Designing a minibinder against an Acidobacteriota nuclease

The target is a nuclease from an Acidobacteriota bacterium, possibly a single domain of the full protein. The site combines a polar, arginine-bearing helix with neighbouring strands and loops that offer hydrophobic side chains.

Target sequence: MKVQFAALGTAVLLLLGATTSTLAHHSFTVEFDPDKCMDLTGTLTGIEWENPHAWLRMDVKDASGKVQPWRLEMITPNAMRRNGTTREHFENTIGKVMHARGCAARAGAFAIDGTNRGAAEYIKLADGAIRIVGQVVERNLTPEKLSFWGN

Starting binder, a helical protein of 91 residues: MSVYDEAIELIENAKDMDELLKAAKKALKLLEKYDEEEDEEKSDVKKFLKKQFKKFVKSMEKGAKEEPFDDEDFDFSKNTFLFQIRLLKAQ

Structure prediction before any mutation:
């Protein structure tokens, strides 16, 4: 009986903790795949400066030279502003080359119109500054990730 | 336990934005004190990453005084500090 009550109490506490923090993490990792994170280089084509999430749009040439449109989720405009990233930084990059590290959406990585969907973790806009614009869910530090930040 | 592990622990233990900003400032001081000796060996990348961490601490401190933080701001800020310290540790 005491072991059952202790196990029940532990399970309830873990479930409550799992639902609060795991719901936040599971909603992100359910929608986006932290095992499909990649570096994208392409042309910024647009910005959706909205709540609860901003989005950027960029065109990326694939290995065959075909242009692949991407739409990348970011954090809220207010969180980006507090981090020193403004709407103007994006507007000044439209039509120019940018870099993004992000993770692809899980099932149906493409939207209905063929746009690739993902979540951006950090980006480099035309001003050359590296900006954190999303939750970093990828925990492994790869040579590509280190190269992005260092050179 | 490394200085980076101590900094990570400070950040992970913060339960709200006030605690997080205090933890981030303390972690910055801790890292600056110890990393000066290690920076001579890995200077350019580590120097850049420390500058970015300091920039985030200052930006979040200013932002906290200007507007209330919500739960998403807290989660973002906490994860940002942890990510940057983990990058520093990996150098």
């Amino acid at each position: 009986m005491k072991v059952q009550f202790a196990a029940l109490g532990t399970a309830v506490l873990l479930l409550l903790g799992a639902t609060t923090s795991t719901l936040a993490h599971h909603s992100f990792t359910v929608e986006f795949d932290p095992d499909k994170c990649m570096d994208l280089t392409g042309t910024l084509t647009g910005i959706e400066w909205e709540n609860p999430h901003a989005w950027l749009r960029m065109d990326v040439k694939d290995a065959s030279g075909k242009v692949q449109p991407w739409r990348l989720e970011m954090i809220t405009p207010n969180a980006m502003r507090r981090n020193g990233t403004t709407r103007e930084h994006f507007e000044n990059t439209i039509g120019k080359v940018m870099h993004a590290r992000g993770c692809a959406a899980r099932a149906g990585a493409f939207a209905i119109d063929g746009t690739n969907r993902g979540a951006a973790e950090y980006i480099k806009l035309a001003d050359g500054a590296i900006r954190i614009v999303g939750q970093v869910v990828e925990r492994n530090l790869t040579p590509e990730k280190l190269s992005f930040w260092g050179n | 336990m490394s200085v980076y592990d101590e900094a990570i622990e400070l950040i992970e233990n913060a339960k709200d934005m006030d605690e997080l900003l205090k933890a981030a400032k303390k972690a910055l001081k801790l890292l600056e004190k110890y990393d000066e000796e290690e920076d001579e060996e890995k200077s350019d990348v580590k120097k850049f990453l420390k500058k970015q961490f300091k920039k985030f601490v200052k930006s979040m401190e200013k932002g906290a005084k200007e507007e209330p933080f919500d739960d998403e701001d807290f989660d973002f800020s906490k994860n940002t500090f942890l990510f940057q310290i983990r990058l520093l540790k990996a150098q």

All structures and outcomes here come from computational prediction, not measurement, and real binding may differ.

At the start, the binder's Glu66, Glu67 and Asp73 form salt bridges with the target's arginine pair, Arg81 and Arg82. Binder helix 3 lies against target Asn83, while Phe76 and Phe83 of helix 4 cover the patch around target Ile132. Each round mutates the parent sequence, meaning the best design so far, and is compared with it.

1. Pro68Ala/Glu72Lys/Arg86Ser makes the modelled interaction weaker. In the parent sequence, loop residue Pro68 hydrogen-bonds through its backbone to target Arg82, while the other two have no consistent partner. The variant cannot be placed reliably on the target. Losing the proline may loosen the loop, but the three effects cannot be separated.

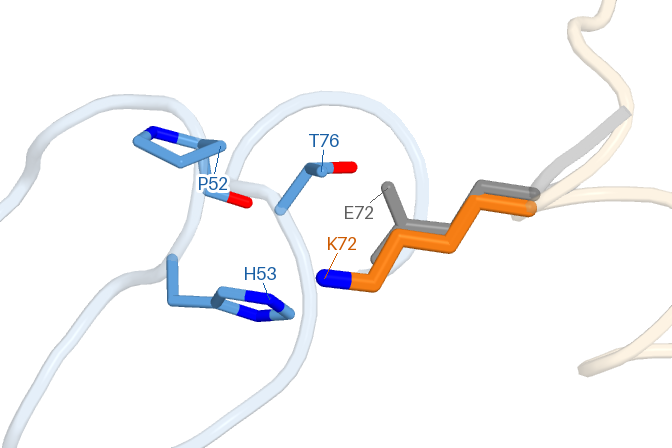
Glu72Lys near target Pro52, His53 and Thr76, with the old side chain gray, the new one orange and target residues blue. Only one of the repeated predictions is pictured each time, with dashes for its possible hydrogen bonds; a bond that most other predictions lack is treated as absent in the text.

2. With Phe48Tyr/Ser59Ile/Phe76Trp, the modelled interaction weakens. All three are interface positions: Phe48 rests on target Ile130 and Trp149, Ser59 on Asn83, and Phe76 among Ile75, Asn83, Ile132 and Gly134. Each replacement is larger, so crowding is plausible, although no dependable pose emerges to show it.

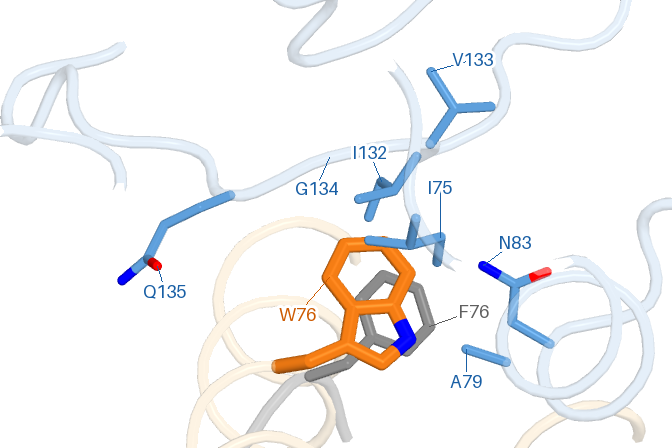
Phe76Trp among target Ile75, Ala79, Asn83 and Ile132.

3. Phe56Ala/Gly63Asp/Gln91Leu leaves the modelled interaction about the same. On helix 3, Asp63 gains salt bridges to target Arg81 and Arg82, but Ala56 gives up the ring's contact with Asn83, and binder Glu66 loses its bridge to Arg81. The terminal Leu91 finds no lasting partner. Gains and losses may cancel, and the parent sequence is retained.

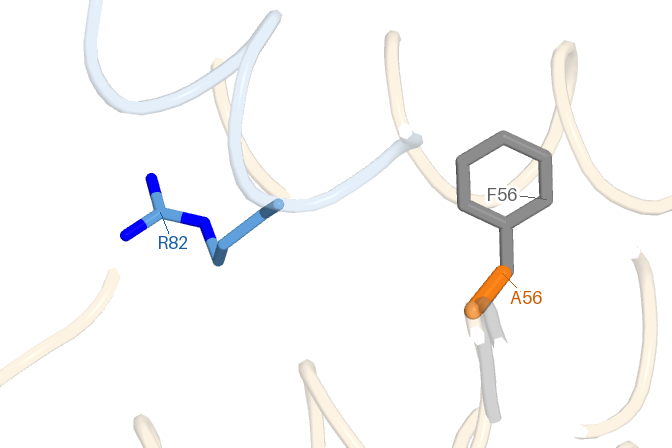
Phe56Ala beside target Arg82.

4. Pro68Trp gives a weaker modelled interaction. The pose becomes uncertain, so the backbone hydrogen bond to target Arg82 can no longer be traced. Proline restricts backbone rotation, and a role in shaping this loop would fit both this result and the alanine variant of round 1.

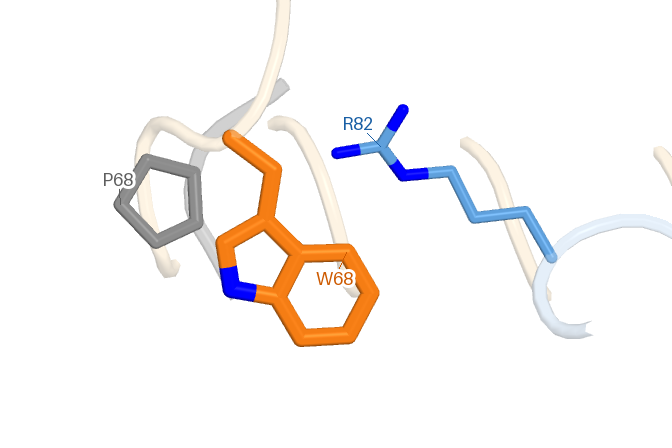
Pro68Trp beside target Arg82.

5. After Ser59Ala/Phe69Trp/Asp73Ala, the modelled interaction gets weaker. Originally Ser59 lies against target Asn83, while loop residues Phe69 and Asp73 hold Arg82 by packing and charge pairing respectively. The variant has no well-defined placement. Removing the charge while enlarging the ring may disturb that hold, though no single mutation can be blamed.

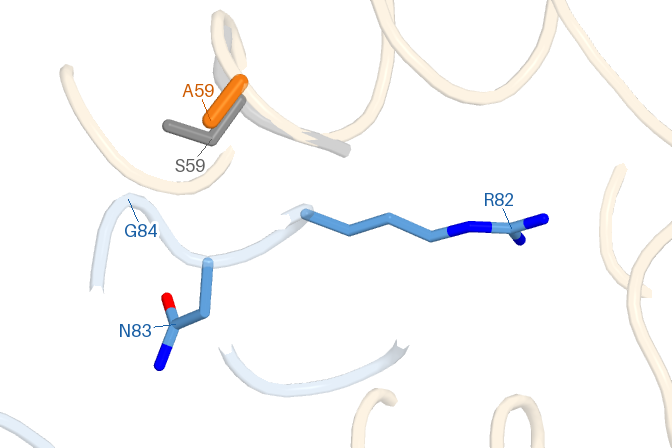
Ser59Ala near target Arg82, Asn83 and Gly84.

6. Glu37Leu/Met60Phe/Ala90Asn has little effect on the modelled interaction. Position 60, on helix 3, trades contact with target Asn83 for Arg82, whose flat guanidinium group can lie against an aromatic ring. Meanwhile binder Glu66 loses its bridge to Arg81, and positions 37 and 90 stay unengaged. The mutations are not kept.

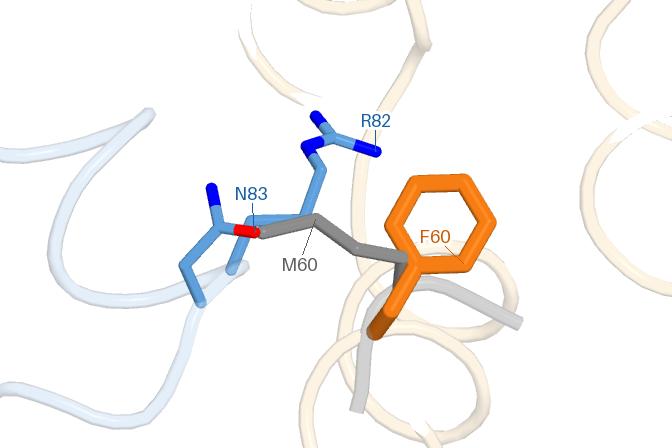
Met60Phe with target Arg82 and Asn83.

7. Leu49Asn makes the modelled interaction much stronger and enters the parent sequence. Neither side chain at this helix 3 position contacts the target consistently. Instead the pose shifts, bringing binder Phe83 onto target Pro143 and Leu146, and binder Arg86 onto Pro143. The effect seems indirect, perhaps through altered packing of the binder's helices, but the contacts do not explain why asparagine causes it.

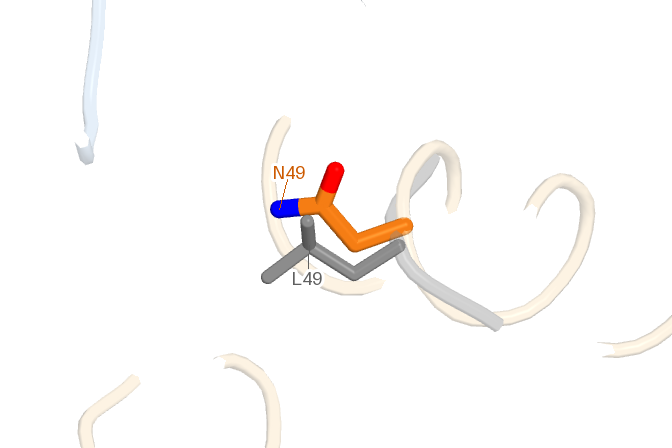
Leu49Asn, with no target residue close enough to draw.

8. With Phe56Thr/Phe69Leu/Ser77Met, the modelled interaction gets stronger, and all three are carried forward. The pose shifts again. Thr56 settles against target Asn83, which the bulkier phenylalanine only grazed. On helix 4, Met77 replaces serine's hydrogen bond to Asn83 with packing on Arg82 and Asn83, and binder Thr80 now hydrogen-bonds to Asn83. Binder Leu69 and Glu67 release Arg82, and Phe83 leaves Pro143 and Leu146, while binder Met17 reaches Arg82 and Asp73 reaches Ala79. The set probably fits the target helix more closely, but the credit cannot be divided.

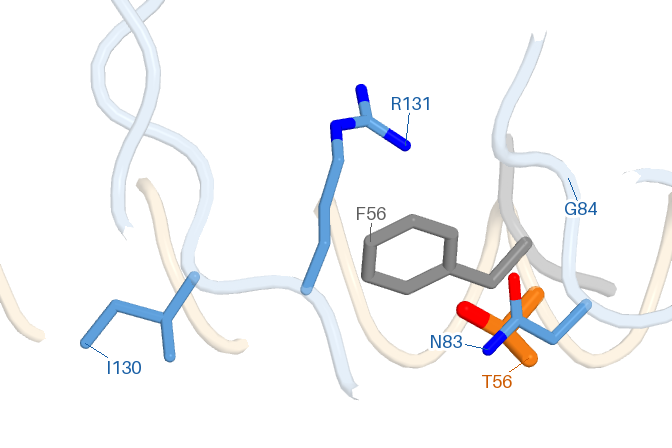
Phe56Thr near target Asn83, Gly84, Ile130 and Arg131.

9. Phe48Ser/Met60Ala/Phe83Thr weakens the modelled interaction greatly. Ser48 loses the ring's contact with target Gly128 and Ala129. Thr83 keeps target Ile132 and adds Val136, but no longer reaches Tyr122, Ile130 or Leu141. Position 60 only brushes Arg82 either way, so the loss of two broad hydrophobic side chains is the likelier cause.

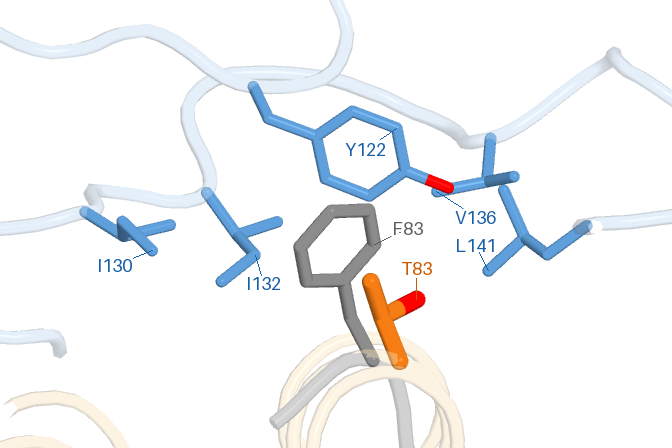
Phe83Thr among target Tyr122, Ile130, Ile132, Val136 and Leu141.

10. Phe48Tyr yields a much weaker modelled interaction. This helix 3 ring keeps target Ala129 but loses Gly128, while binder Ala90 gains contact with Leu146. Such modest changes hardly explain so large a drop. The added hydroxyl may lack room or a hydrogen-bond partner against the target strand.

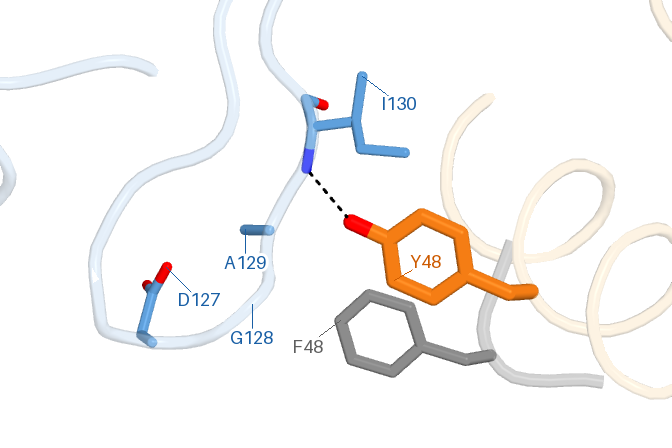
Phe48Tyr beside target Asp127, Gly128, Ala129 and Ile130.

11. Under Met77His, the modelled interaction holds about level. Histidine hydrogen-bonds to target Asn83 and rests on Ala79, replacing methionine's packing on Arg82 and Asn83. Binder Glu67 regains its bridge to Arg82 as Met17 lets go. Either chemistry seems acceptable against this polar helix, and Met77 stays.

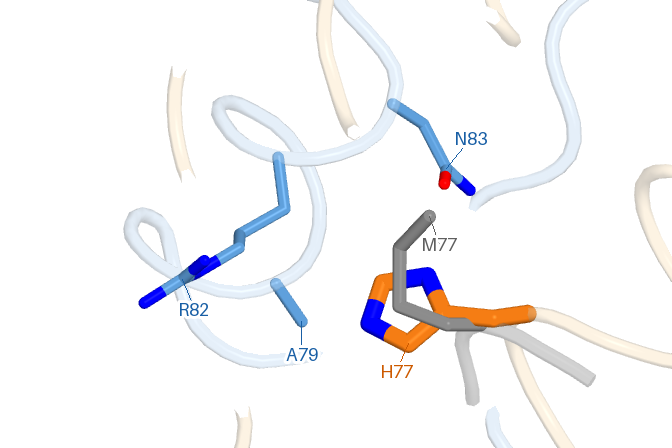
Met77His with target Ala79, Arg82 and Asn83.

12. Ala90Leu weakens the modelled interaction. At the end of helix 4, alanine only skims target Leu141, Pro143 and Leu146, whereas leucine packs against Leu141, Thr142 and Leu146. Elsewhere, binder Met17 loses Arg82. The extra bulk may tilt the binder, improving local packing at the expense of the overall fit.

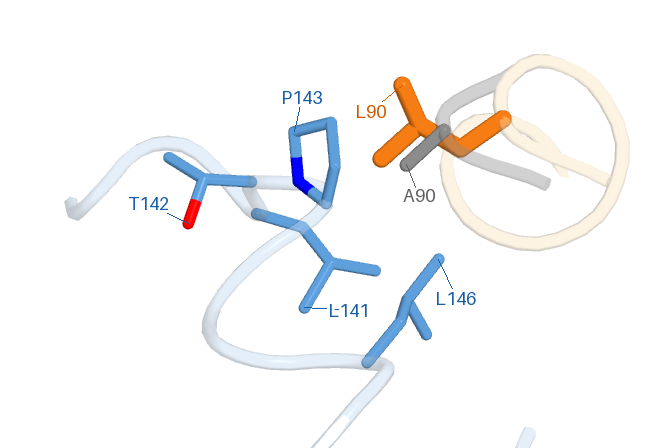
Ala90Leu near target Leu141, Thr142, Pro143 and Leu146.

13. Glu12Met leaves the modelled interaction essentially unchanged and is not adopted. Neither residue at this helix 1 position engages the target steadily, which probably explains why exchanging a charge for a hydrophobic chain matters so little.

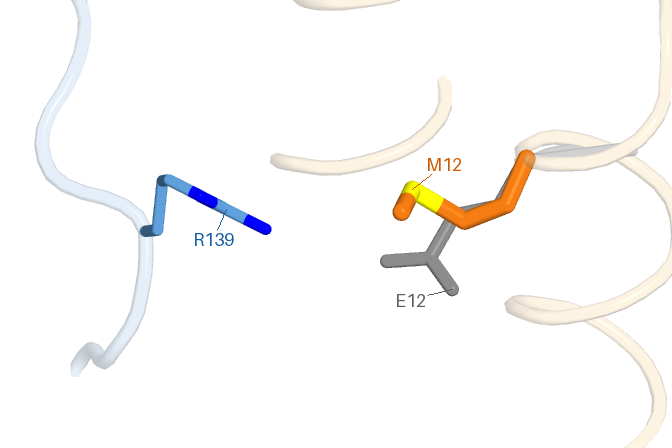
Glu12Met with target Arg139.

14. With Gln52Ile/Asp73Trp/Phe76Leu, the modelled interaction becomes far weaker. In the parent sequence, Gln52 touches target Ala129, Asp73 pairs with Arg82, and Phe76 nests among Ile75, Ala79, Met80, Asn83, Ile132 and Val133. The variant has no trustworthy pose. Losing the salt bridge and underfilling the pocket are both plausible causes, but neither is tested alone.

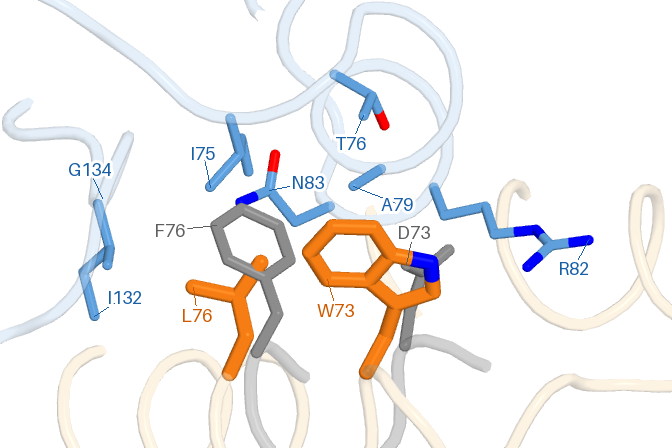
Phe76Leu and Asp73Trp near target Ile75, Ala79, Arg82, Asn83 and Ile132.

15. Thr56Asn makes the modelled interaction much weaker. Asn56 still packs on target Asn83 and even hydrogen-bonds to its backbone, but binder Met17, Asp73 and Phe76 lose their packing on Arg82, Ala79 and Met80 respectively. Accommodating the amide may unseat the binder from the target helix, costing more than the new bond returns.

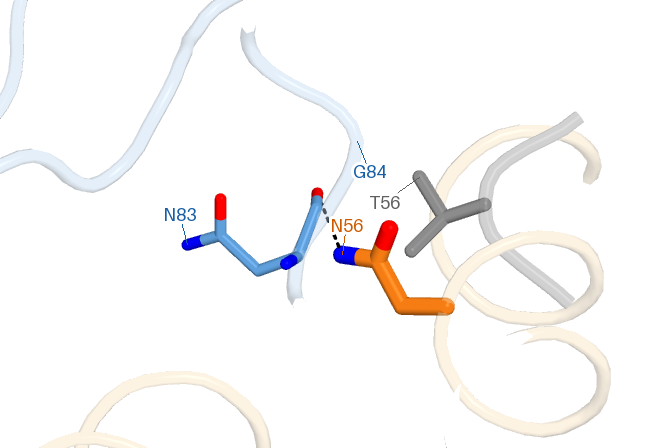
Thr56Asn beside target Asn83 and Gly84.

16. After Val45Ala, the modelled interaction is much as before. Valine on helix 3 rests against the target's terminal Asn151, while alanine only brushes Gly150 and Asn151. This peripheral contact appears to contribute little, and the parent sequence keeps valine.

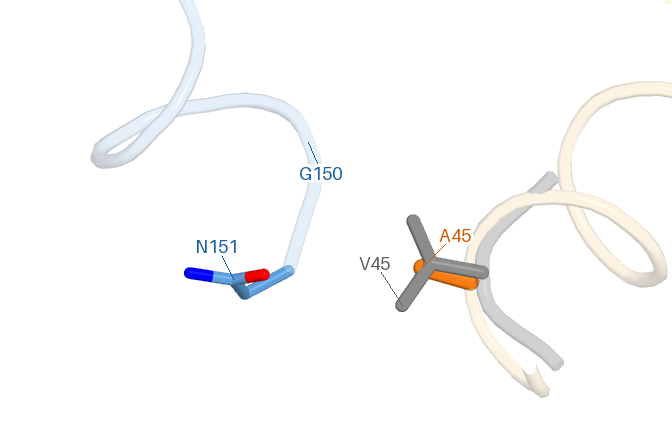
Val45Ala near target Gly150 and Asn151.

17. Leu69Glu makes no clear difference to the modelled interaction and is not kept. Leucine has no steady partner here, and glutamate merely grazes target Arg82 without forming a salt bridge. Binder residues 60, 63 and 67 gain backbone hydrogen bonds to Arg82, while Asp73 loses contact with Ala79. The new bonds may simply replace ones made with water.

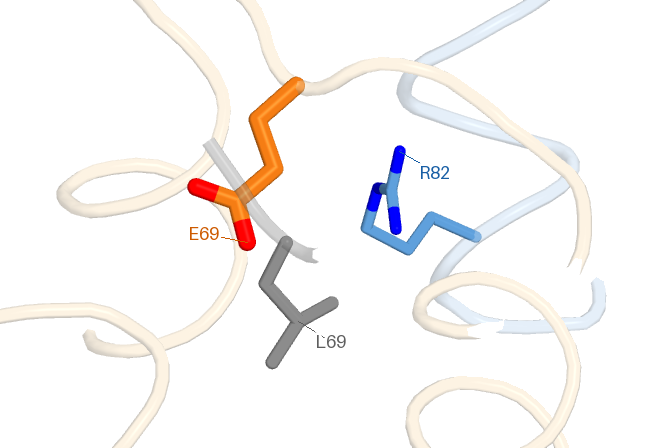
Leu69Glu beside target Arg82.

18. Lys46Tyr/Phe48Ala/Ser59Ala leaves the modelled interaction far weaker. Of these helix 3 positions, 46 remains unengaged and 59 keeps its glancing contacts, but Ala48 loses target Gly128 and Ala129. Binder Gln52 and Phe76 also lose Ala129 and Met80 respectively, and Thr80 loses its hydrogen bond to Asn83, despite some new packing elsewhere. Removing the ring is the likeliest cause, given the sensitivity of position 48 in round 10.

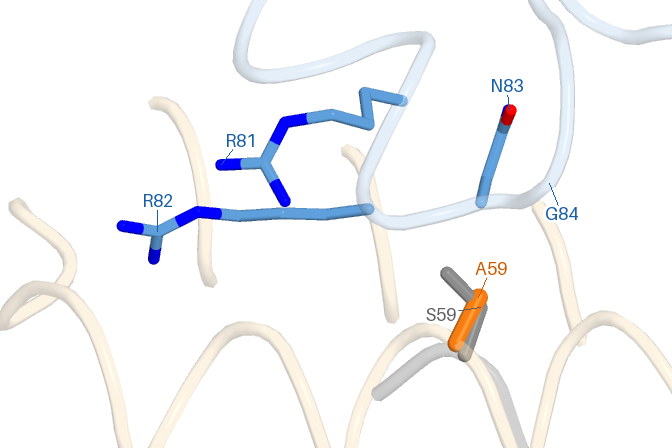
Ser59Ala near target Arg81, Arg82, Asn83 and Gly84.

The best design is the one from round 8, carrying Leu49Asn/Phe56Thr/Phe69Leu/Ser77Met. Its modelled interaction is much stronger than that of the starting binder, and its interface is predicted with confidence.

Final sequence: MSVYDEAIELIENAKDMDELLKAAKKALKLLEKYDEEEDEEKSDVKKFNKKQFKKTVKSMEKGAKEEPLDDEDFDFMKNTFLFQIRLLKAQ

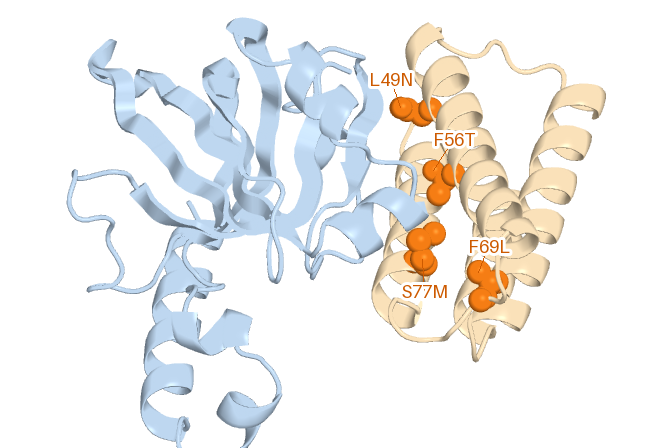
The final complex, with the target pale blue, the binder pale orange and side chains that differ from the start shown as orange spheres.

Against this target, the predictions favor a binder that covers the hydrophobic surface with phenylalanines: Phe48 on target Gly128 and Ala129, Phe76 between the target helix and Ile132, and Phe83 across Tyr122, Ile130, Ile132 and Leu141, with binder Leu87 alongside. Only Phe48 is tested alone, so the case for the other rings rests on contacts and combined mutations.

At the target's Arg82 and Asn83, the favored binder has an acidic Asp73, a compact Thr56, a hydrogen-bonding Thr80, and methionine or histidine at 77. Away from direct contact, asparagine is strongly preferred to leucine at binder position 49. The predictions argue against adding a hydroxyl to Phe48, putting asparagine at 56 or leucine at 90, and combinations that shrink the three phenylalanines. At least in the starting pose, they also favor keeping the loop's Pro68.